Researcher: The target is an FHA domain-containing protein from unclassified Gammaproteobacteria: MNIFQQLATALKGLFIRQRPFTCINLVTLFDKERYTVDRSVPSVTIGRNETNTIVIPDDRISRLHCRIDYQEGIGLQITDYSKNGTWITDPELKSAIYLLNKSGWFQINQGYIFLGLPPAGGFNMTRIQFFCF

The starting nanobody, numbered sequentially along its chain, is: QVQLQESGGGLVQAGGSLRLSCAASGSISSLVYTGWYRQAPGKQRELLASIYRSGSTYYADSVKDRFTISRDNAKNTVYLQINSLKPEDTAVYYCNSSTVNSSGIVDHYWGQGTQVTVSS

Modelled complex:
């Protein structure tokens, strides 16, 4: 069982974190732009199309690839709408959860989101770092 | 557990072709992705081609017209056909695969690599 399964299964076991998240910071690694998802801006979309909140111009990323939602007290939710899927990892890239046309809830306070490609090192165009506070 | 074994590398003259194979064994029913990568001495590993469970494929611009990725589901093998080879294609070629269980948990696997050497 990887760290994300342990976190998802033992949702109450993640109470090692003593306070719930109040915001999620996202960094697109190819251009280092920063975005915040919080109570005032509770949802962002990510994709190749210019109408998304976060635009990543890569053919492996769908026009509307995924949406990140913040829910106070619970954590981040990621919903995938893509052709090739989304991988969510811990910060040390030891474990991942794959989403294809489904949602996942995550209690981990930092990690990476890989759009359209799995973690394999060296490729920043499809990688987003997240931090939850 | 999944094991990946690359084969099909070797020494070939410029302009030649090889077909690399990535054979998967073990608990393979949940494979969702296989990618071919290469690494030349002193360089970073680069992604060349990808194939998804859906059959979708993608290629790096540097190889788009010369390389073709394909899959034989009966043999659990992903192939990389590499044509019009140049000395610059000399590298160790690796496959990487991802599996997903029913809970969405991903495991990643690398093969040991197969050497491709292109001479003039």
């Amino acid at each position: 069982m990887n760290i994300f399964q342990q976190l998802a299964t033992a949702l109450k076991g993640l109470f090692i974190r003593q306070r719930p998240f109040t915001c999620i910071n996202l960094v697109t690694l190819f251009d280092k732009e920063r975005y915040t998802v919080d109570r005032s801006v509770p949802s962002v979309t990510i994709g190749r199309n210019e109408t998304n909140t976060i635009v990543i111009p890569d053919d492996r990323i769908s026009r509307l690839h995924c949406r990140i939602d913040y829910q106070e007290g619970i954590g981040l939710q990621i919903t995938d709408y893509s052709k090739n899927g989304t991988w969510i990892t811990d910060p040390e890239l030891k474990s991942a959860i794959y989403l294809l046309n489904k949602s996942g809830w995550f209690q981990i306070n930092q990690g990476y989101i890989f759009l359209g490609l799995p973690p394999a090192g060296g490729f920043n165009m499809t990688r987003i770092q997240f931090f939850c506070f | 557990q999944v094991q990946l074994q690359e084969s099909g590398g070797g020494l070939v003259q410029a302009g030649g072709s090889l077909r690399l194979s990535c054979a998967a064994s073990g608990s393979i029913s949940s494979l969702v992705y296989t990618g071919w990568y290469r690494q030349a001495p002193g360089k970073q590993r680069e992604l060349l081609a990808s194939i998804y469970r859906s059959g979708s494929t993608y290629y790096a611009d540097s190889v788009k017209d010369r390389f073709t990725i394909s899959r034989d589901n009966a043999k659990n093998t992903v192939y990389l056909q590499i044509n019009s080879l140049k000395p610059e294609d000399t590298a160790v070629y690796y496959c990487n695969s991802s599996t997903v269980n029913s809970s969405g948990i991903v495991d990643h696997y690398w093969g040991q690599g197969t050497q491709v050497t292109v001479s003039s």

Modeller: All structures here, and all verdicts on whether binding rises, falls or holds, are computed rather than measured.

Researcher: Tell me plainly whether the binder mutations Tyr33Val, Val100Ile and His108Asp together help or harm binding.

Modeller: They harm predicted binding badly. In the starting design, Tyr33 in CDR1 rests against the target's Leu117 and Pro118, while Val100 and His108 in CDR3 meet the target's Tyr98 and Pro119, respectively. The mutant has no reliable pose. Shorter side chains at 33 and 108 may leave that nonpolar loop uncovered, but no single mutation can be blamed. The starting design remains the current lead.

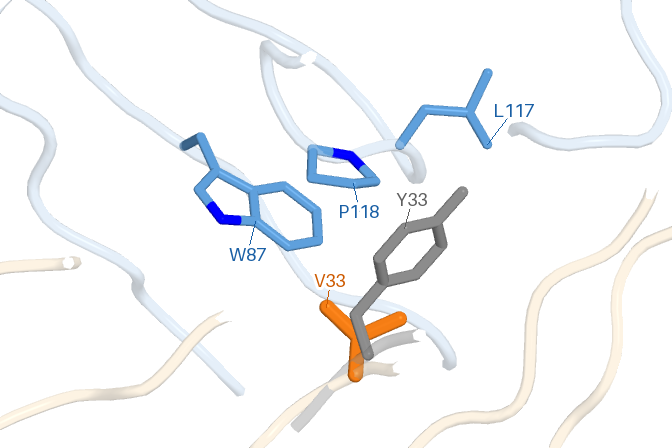
Tyr33Val is shown near the target's Trp87, Leu117 and Pro118, with the old side chain gray, the new one orange and target residues blue. Each close-up shows one of several predicted models, with close polar atoms joined by dashes; only those that persist from model to model count as bonds in the text.

Researcher: True or false: Tyr52Phe, Tyr58Leu and Val100Leu strengthen binding.

Modeller: False; predicted binding gets weaker. In the binder's CDR2, Tyr52 hydrogen bonds to the backbone of the target's Gly116, and Tyr58 to the target's Asn84. Neither replacement has a hydroxyl, so losing those bonds is a plausible cause. The mutant's placement is uncertain, though, and Val100Leu may contribute.

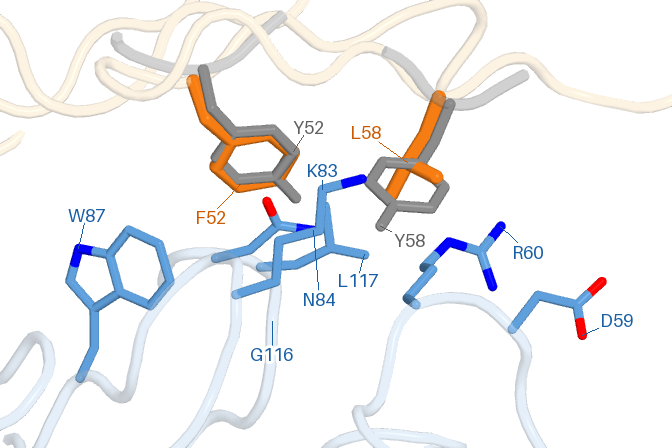
Tyr52Phe and Tyr58Leu are shown with the target's Arg60, Asn84 and Gly116.

Researcher: In your view, is the mutant with Tyr33Ile, Tyr59Trp and Val100Trp a gain or a loss?

Modeller: A large predicted loss. The binder's Tyr59 has no steady contact to lose, but the other mutations remove a ring beside the target's Leu117 and Pro118 and add a bulky one beside its Tyr98. Poor fit is only a guess, since no dependable pose emerges.

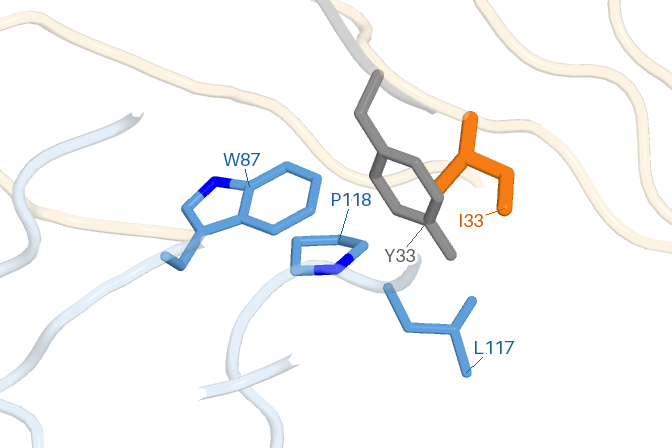
Tyr33Ile is shown with the target's Trp87, Leu117 and Pro118.

Researcher: Is the mutant with Asn96Met, Ser98Ala and Thr99Ser worth pursuing?

Modeller: Yes, it is predicted to bind better and becomes the current lead. The binder's Asn96 and Ser98 only graze the target, whereas Met96 settles against the target's Ala120 and Ala98 against its Pro118. Binder position 99 makes no steady contact either way. Nonpolar side chains probably suit this proline and alanine surface better than polar ones, although the three mutations share the credit.

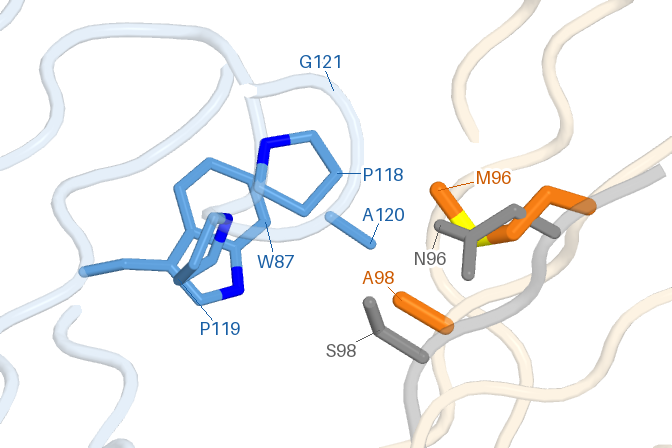
Asn96Met and Ser98Ala are shown with the target's Trp87, Pro118 and Ala120.

Researcher: Is Ala98Arg likely to make that new lead stickier?

Modeller: No, it is predicted to be far less sticky. The binder's Ala98 puts just a methyl group against the target's Pro118. A long, charged arginine probably finds neither room nor a partner there, and the mutant cannot be placed with confidence.

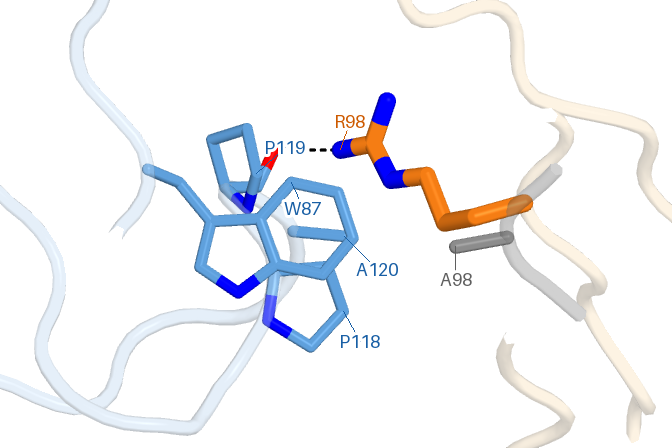
Ala98Arg is shown with the target's Trp87, Pro118, Pro119 and Ala120.

Researcher: Do Val32Ile, Tyr33Trp and Val100Ile help or harm?

Modeller: They harm predicted binding severely. The binder's Val32 and Val100 both touch the target's Tyr98, and Tyr33 covers the target's Leu117 and Pro118. Each mutation enlarges a side chain already in contact, which suggests crowding, but there is no trustworthy pose to confirm it.

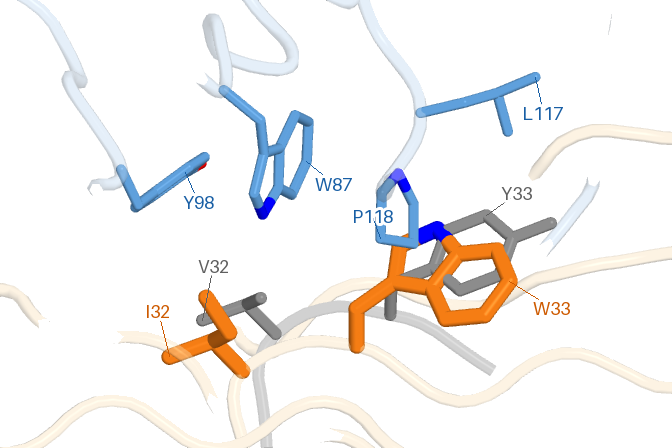
Tyr33Trp and Val32Ile are shown with the target's Tyr98, Leu117 and Pro118.

Researcher: True or false: Ser56Trp, Ala98Ile and Gly104Trp strengthen binding.

Modeller: False; computed binding gets much weaker. In the current lead, Ser56 hydrogen bonds to the target's Lys83, Ala98 meets its Pro118, and Gly104 pairs backbone to backbone with its Tyr98. All three small residues become bulky, and position 56 loses its hydroxyl. Any of these could matter, and the new contacts are unresolved.

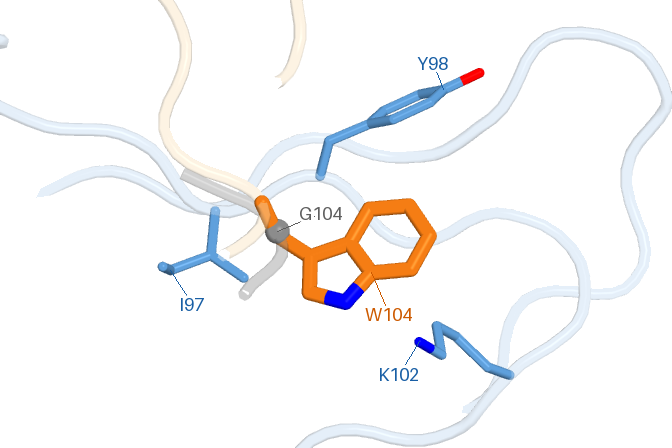
Gly104Trp is shown with the target's Ile97, Tyr98 and Lys102.

Researcher: Would you call Tyr33Phe with Ser50Thr and Tyr52Trp a gain or a loss?

Modeller: A heavy loss in the prediction. Tryptophan is unlikely to reproduce the hydrogen bond from the binder's Tyr52 to the target's Gly116 backbone. The other changes look milder, as Phe33 keeps a ring and Ser50 only brushes the target's Leu117, but without a settled pose neither can be cleared.

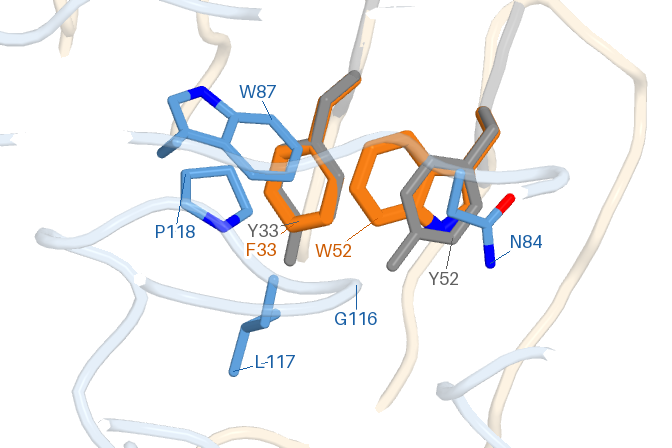
Tyr52Trp and Tyr33Phe are shown with the target's Asn84, Gly116, Leu117 and Pro118.

Researcher: Is the mutant with Tyr33Asn, Val106Ala and His108Leu worth pursuing?

Modeller: Yes, modelled binding improves, making it the current lead. Oddly, each mutated residue touches less. Asn33 keeps the target's Pro118 but loses its Leu117, and Leu108 only skims its Pro119. Ala106 gives up the target's Ile97 and Tyr98, while keeping its Trp87 and the backbone hydrogen bond with its Ala96.

The pose also shifts. The binder's Tyr37 reaches the target's Ala120 as Met96 leaves it, and the binder's Tyr58 gains a hydrogen bond to the target's Arg60 and contact with its Leu117. The benefit may come from this reseating.

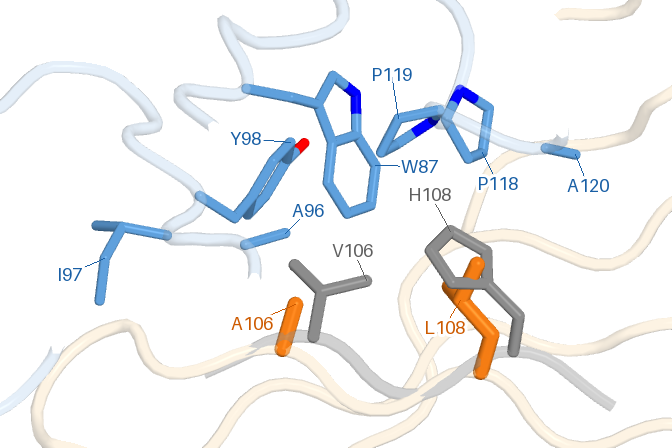
Val106Ala and His108Leu are shown with the target's Trp87, Ala96 and Pro119.

Researcher: Are Tyr52Thr, Ser103Glu and Ala106Val likely to make the binder stickier?

Modeller: No, it is expected to be much less sticky. The mutant has no convincing pose. The binder's Ser103 has no steady contact, and valine at 106 fits earlier leads, so suspicion falls on Tyr52Thr. Threonine is probably too short to reach the target's Asn84 and Gly116 as tyrosine does.

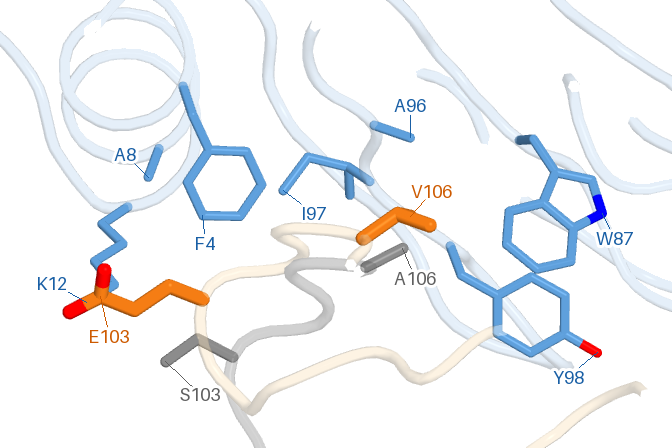
Ala106Val and Ser103Glu are laid onto the earlier design's pose, with the target's Lys12, Trp87, Ala96 and Tyr98.

Researcher: Tell me plainly whether Asn33Tyr helps or harms.

Modeller: It helps predicted binding, and this mutant becomes the current lead. Asn33 touches only the target's Pro118, while the restored tyrosine covers its Leu117 too, probably a better match for that nonpolar patch. Elsewhere, the binder's Tyr58 moves its hydrogen bond from the target's Arg60 to Asn84 and trades the target's Leu117 for Asp59, and the binder's Ala98 leaves the target's Trp87. The earlier gain therefore seems to come despite Tyr33Asn.

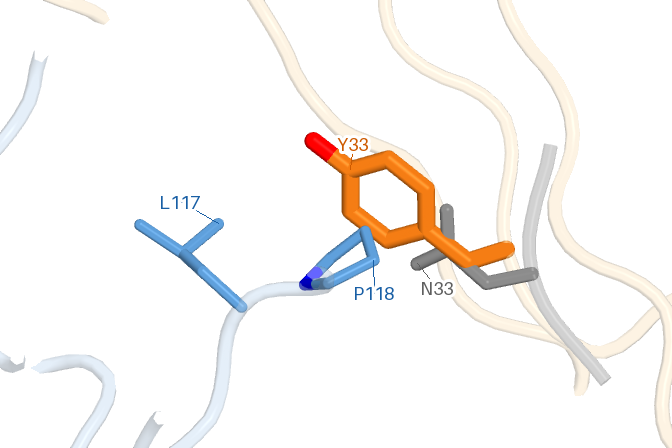
Asn33Tyr is shown with the target's Leu117 and Pro118.

Researcher: True or false: Ala106Asp strengthens binding.

Modeller: False; modelled binding weakens. Asp106 keeps the backbone pairing with the target's Ala96 and even adds packing and a hydrogen bond with its Trp87, while the binder's Met96 loses the target's Pro118. Stripping water from a charged group beside a nonpolar surface may cost more than the new bond repays.

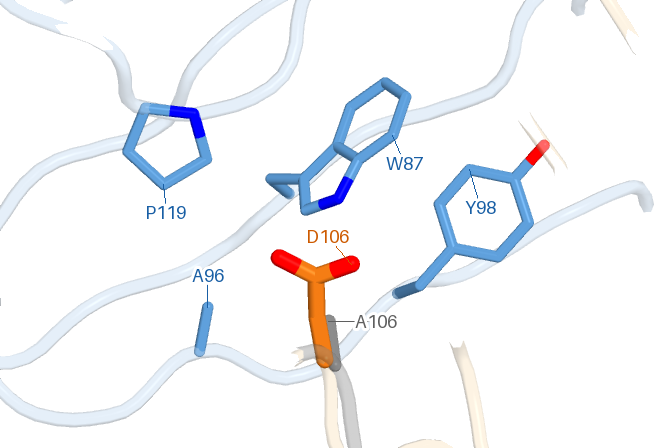
Ala106Asp is shown with the target's Trp87, Ala96 and Tyr98.

Researcher: Is Ser56Phe with Ala106Gln and Leu108Arg a gain or a loss, in your view?

Modeller: A large computed loss. Phenylalanine cannot make Ser56's hydrogen bond to the target's Lys83, glutamine adds polar bulk beside its Ala96, and arginine puts a charge where Leu108 now rests on its Pro119. All are possible causes, as the mutant's placement is unclear.

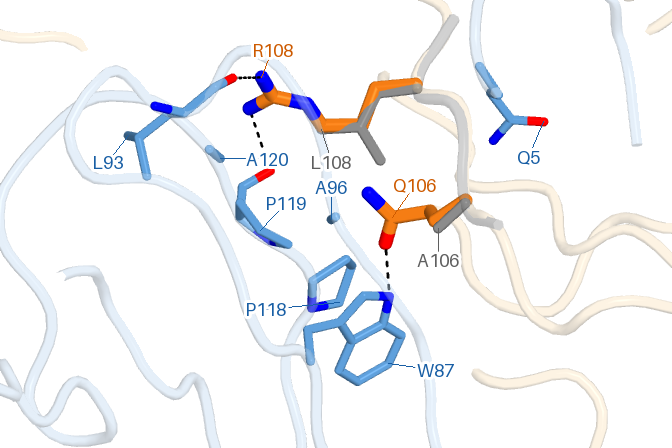
Ala106Gln and Leu108Arg are shown with the target's Trp87, Ala96 and Pro119.

Researcher: Is the mutant with Ser56Thr, Tyr58Ile and Gly104Ala worth pursuing?

Modeller: Not for binding, which is predicted to be about the same, so the current lead stays. Thr56 touches the target's Lys83 without the hydrogen bond. Ile58 loses the target's Asp59 and Asn84 but lies against its Arg60 and Leu117, and Ala104 preserves the backbone bond with its Tyr98. The binder's Tyr33 leaves the target's Leu117, but it and Ala98 gain the target's Trp87, and Tyr37 gains the target's Gly121. New packing may offset the lost hydrogen bonds.

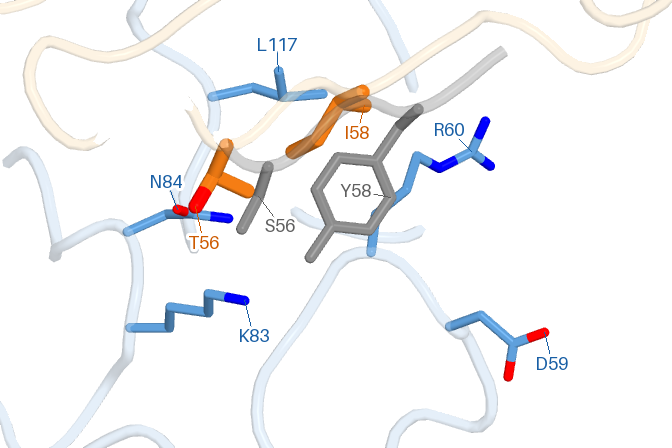
Tyr58Ile and Ser56Thr are shown with the target's Arg60, Lys83, Asn84 and Leu117.

Researcher: Are Tyr33Trp, Ser54Leu and Gly104Arg likely to make the binder stickier?

Modeller: No, far less sticky by prediction. Arg104 keeps its backbone bond and adds contact with the target's Lys102 and a hydrogen bond to the target's Ser103 backbone, while Leu54 just reaches the target's Leu100. But the pose shifts: Trp33 loses the target's Leu117, Tyr58 its Asp59 and Asn84, and Met96 its Pro118. The additions apparently cannot make up for disturbing the established contacts.

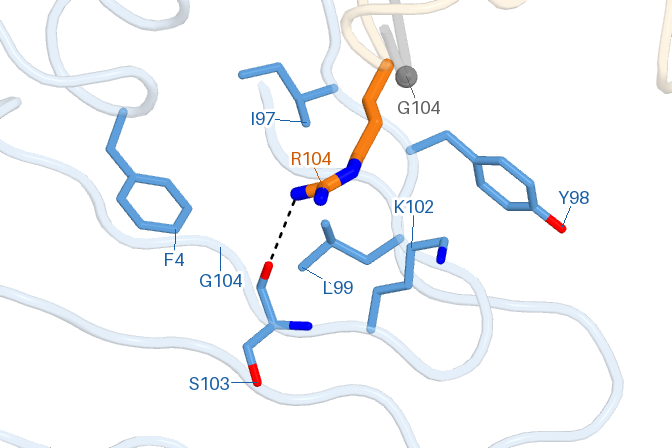
Gly104Arg is shown with the target's Tyr98, Lys102 and Ser103.

Researcher: Plainly, do Tyr52Asp, Tyr59Leu and Ala106Gln help or harm?

Modeller: They harm predicted binding greatly. Aspartate lacks the ring and reach that bring the binder's Tyr52 to the target's Asn84 and Gly116, and glutamine may crowd the pairing with the target's Ala96. The binder's Tyr59 has no steady partner. With no reliable pose, these explanations remain inferences.

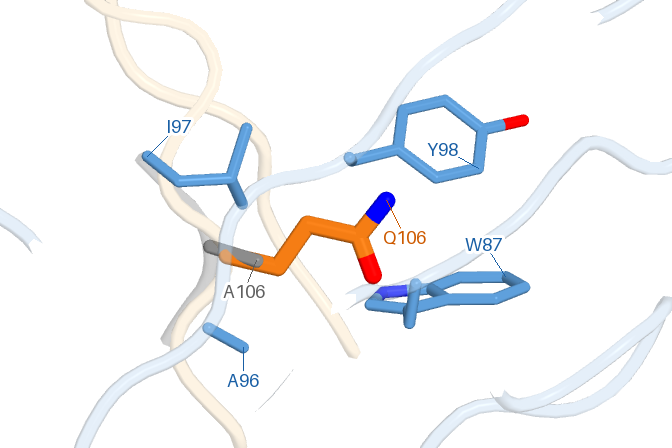
Ala106Gln is laid onto the earlier design's pose, with the target's Trp87, Ala96, Ile97 and Tyr98.

Researcher: True or false: Ser54Asn, Gly104Asp and Ile105Ser strengthen binding.

Modeller: False; predicted binding is essentially unchanged, and the current lead stays. Asn54 gains a hydrogen bond to the target's Lys83 backbone, and Asp104 adds a salt bridge with the target's Lys102 while keeping its own backbone bond. However, Ile105 nestles against the target's Phe4 and Ile97, whereas Ser105 hardly meets the surface. The polar gains and nonpolar loss may cancel.

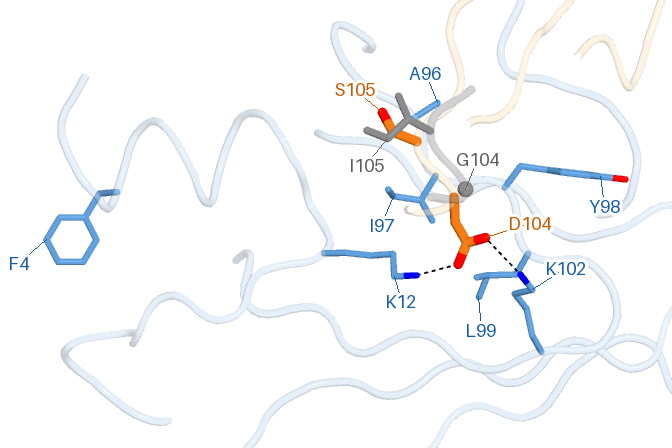
Gly104Asp and Ile105Ser are shown with the target's Phe4, Ile97, Tyr98 and Lys102.

Researcher: Do you see Tyr52Leu with Tyr58Leu and Ile105Thr as a gain or a loss?

Modeller: A large loss in modelled binding. Leu52 still touches the target's Asn84, and Leu58 meets its Arg60 and Leu117, but both tyrosine hydrogen bonds disappear. Thr105 exchanges the target's Phe4 and Ile97 for its Ile3, and the binder's Tyr33 loses the target's Leu117. New contacts with the target's Trp87 and Phe123 seem insufficient to compensate.

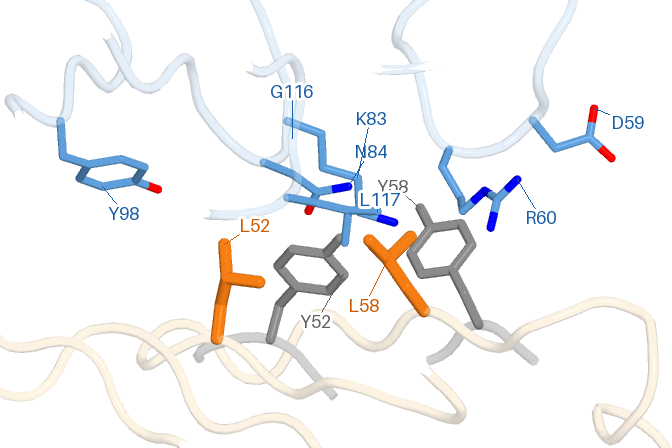
Tyr58Leu and Tyr52Leu are shown with the target's Arg60, Asn84, Gly116 and Leu117.

Researcher: Which design comes out best overall?

Modeller: The one carrying Asn96Met, Ser98Ala, Thr99Ser, Val106Ala and His108Leu, with Tyr33 restored. It is predicted to bind far better than the start, with a confidently modelled interface: QVQLQESGGGLVQAGGSLRLSCAASGSISSLVYTGWYRQAPGKQRELLASIYRSGSTYYADSVKDRFTISRDNAKNTVYLQINSLKPEDTAVYYCMSASVNSSGIADLYWGQGTQVTVSS

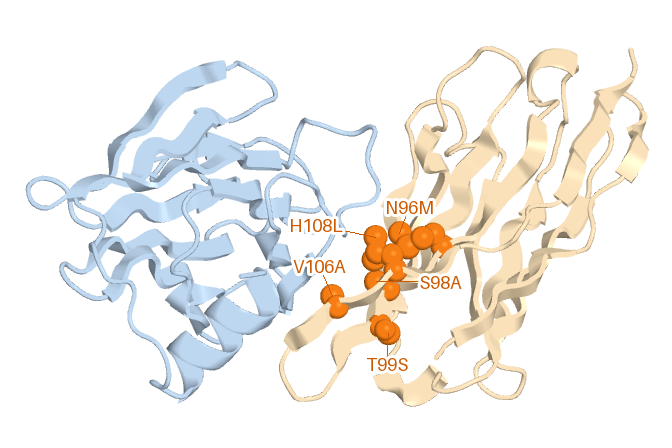
The whole final complex is shown with the target pale blue, the binder pale orange and side chains that differ from the start as orange spheres.

Researcher: What does this target want from a binder?

Modeller: The predictions favor nonpolar cover for the target's loop from Leu117 to Ala120. The binder supplies it through Tyr33, Met96, Ala98 and Leu108, helped by framework residues Tyr37, Leu47 and Trp110. Single mutations support tyrosine over asparagine at 33 and alanine over arginine at 98.

Along the target's strand from Ala96 to Tyr98, they favor backbone pairing through binder positions 104 and 106, with alanine preferred to aspartate at 106. The binder's Val32, Val100 and Ile105 add nonpolar packing nearby. In CDR2, they favor keeping Tyr52 and its bond to the target's Gly116 backbone: every mutant replacing it fares worse, though none changes it alone. The binder's Ser56 and Tyr58 bond to the target's Lys83 and Asn84, but are more flexible choices. Threonine at 56, isoleucine at 58, and alanine or aspartate at 104 are tolerated in combination.

On the weaker evidence of combined mutations, the predictions discourage large side chains at binder positions 56 and 104, tryptophan at 33, anything bigger than valine at 100, and charge at 108. They also give no assured reward for an extra hydrogen bond or salt bridge, especially when existing packing is lost alongside it.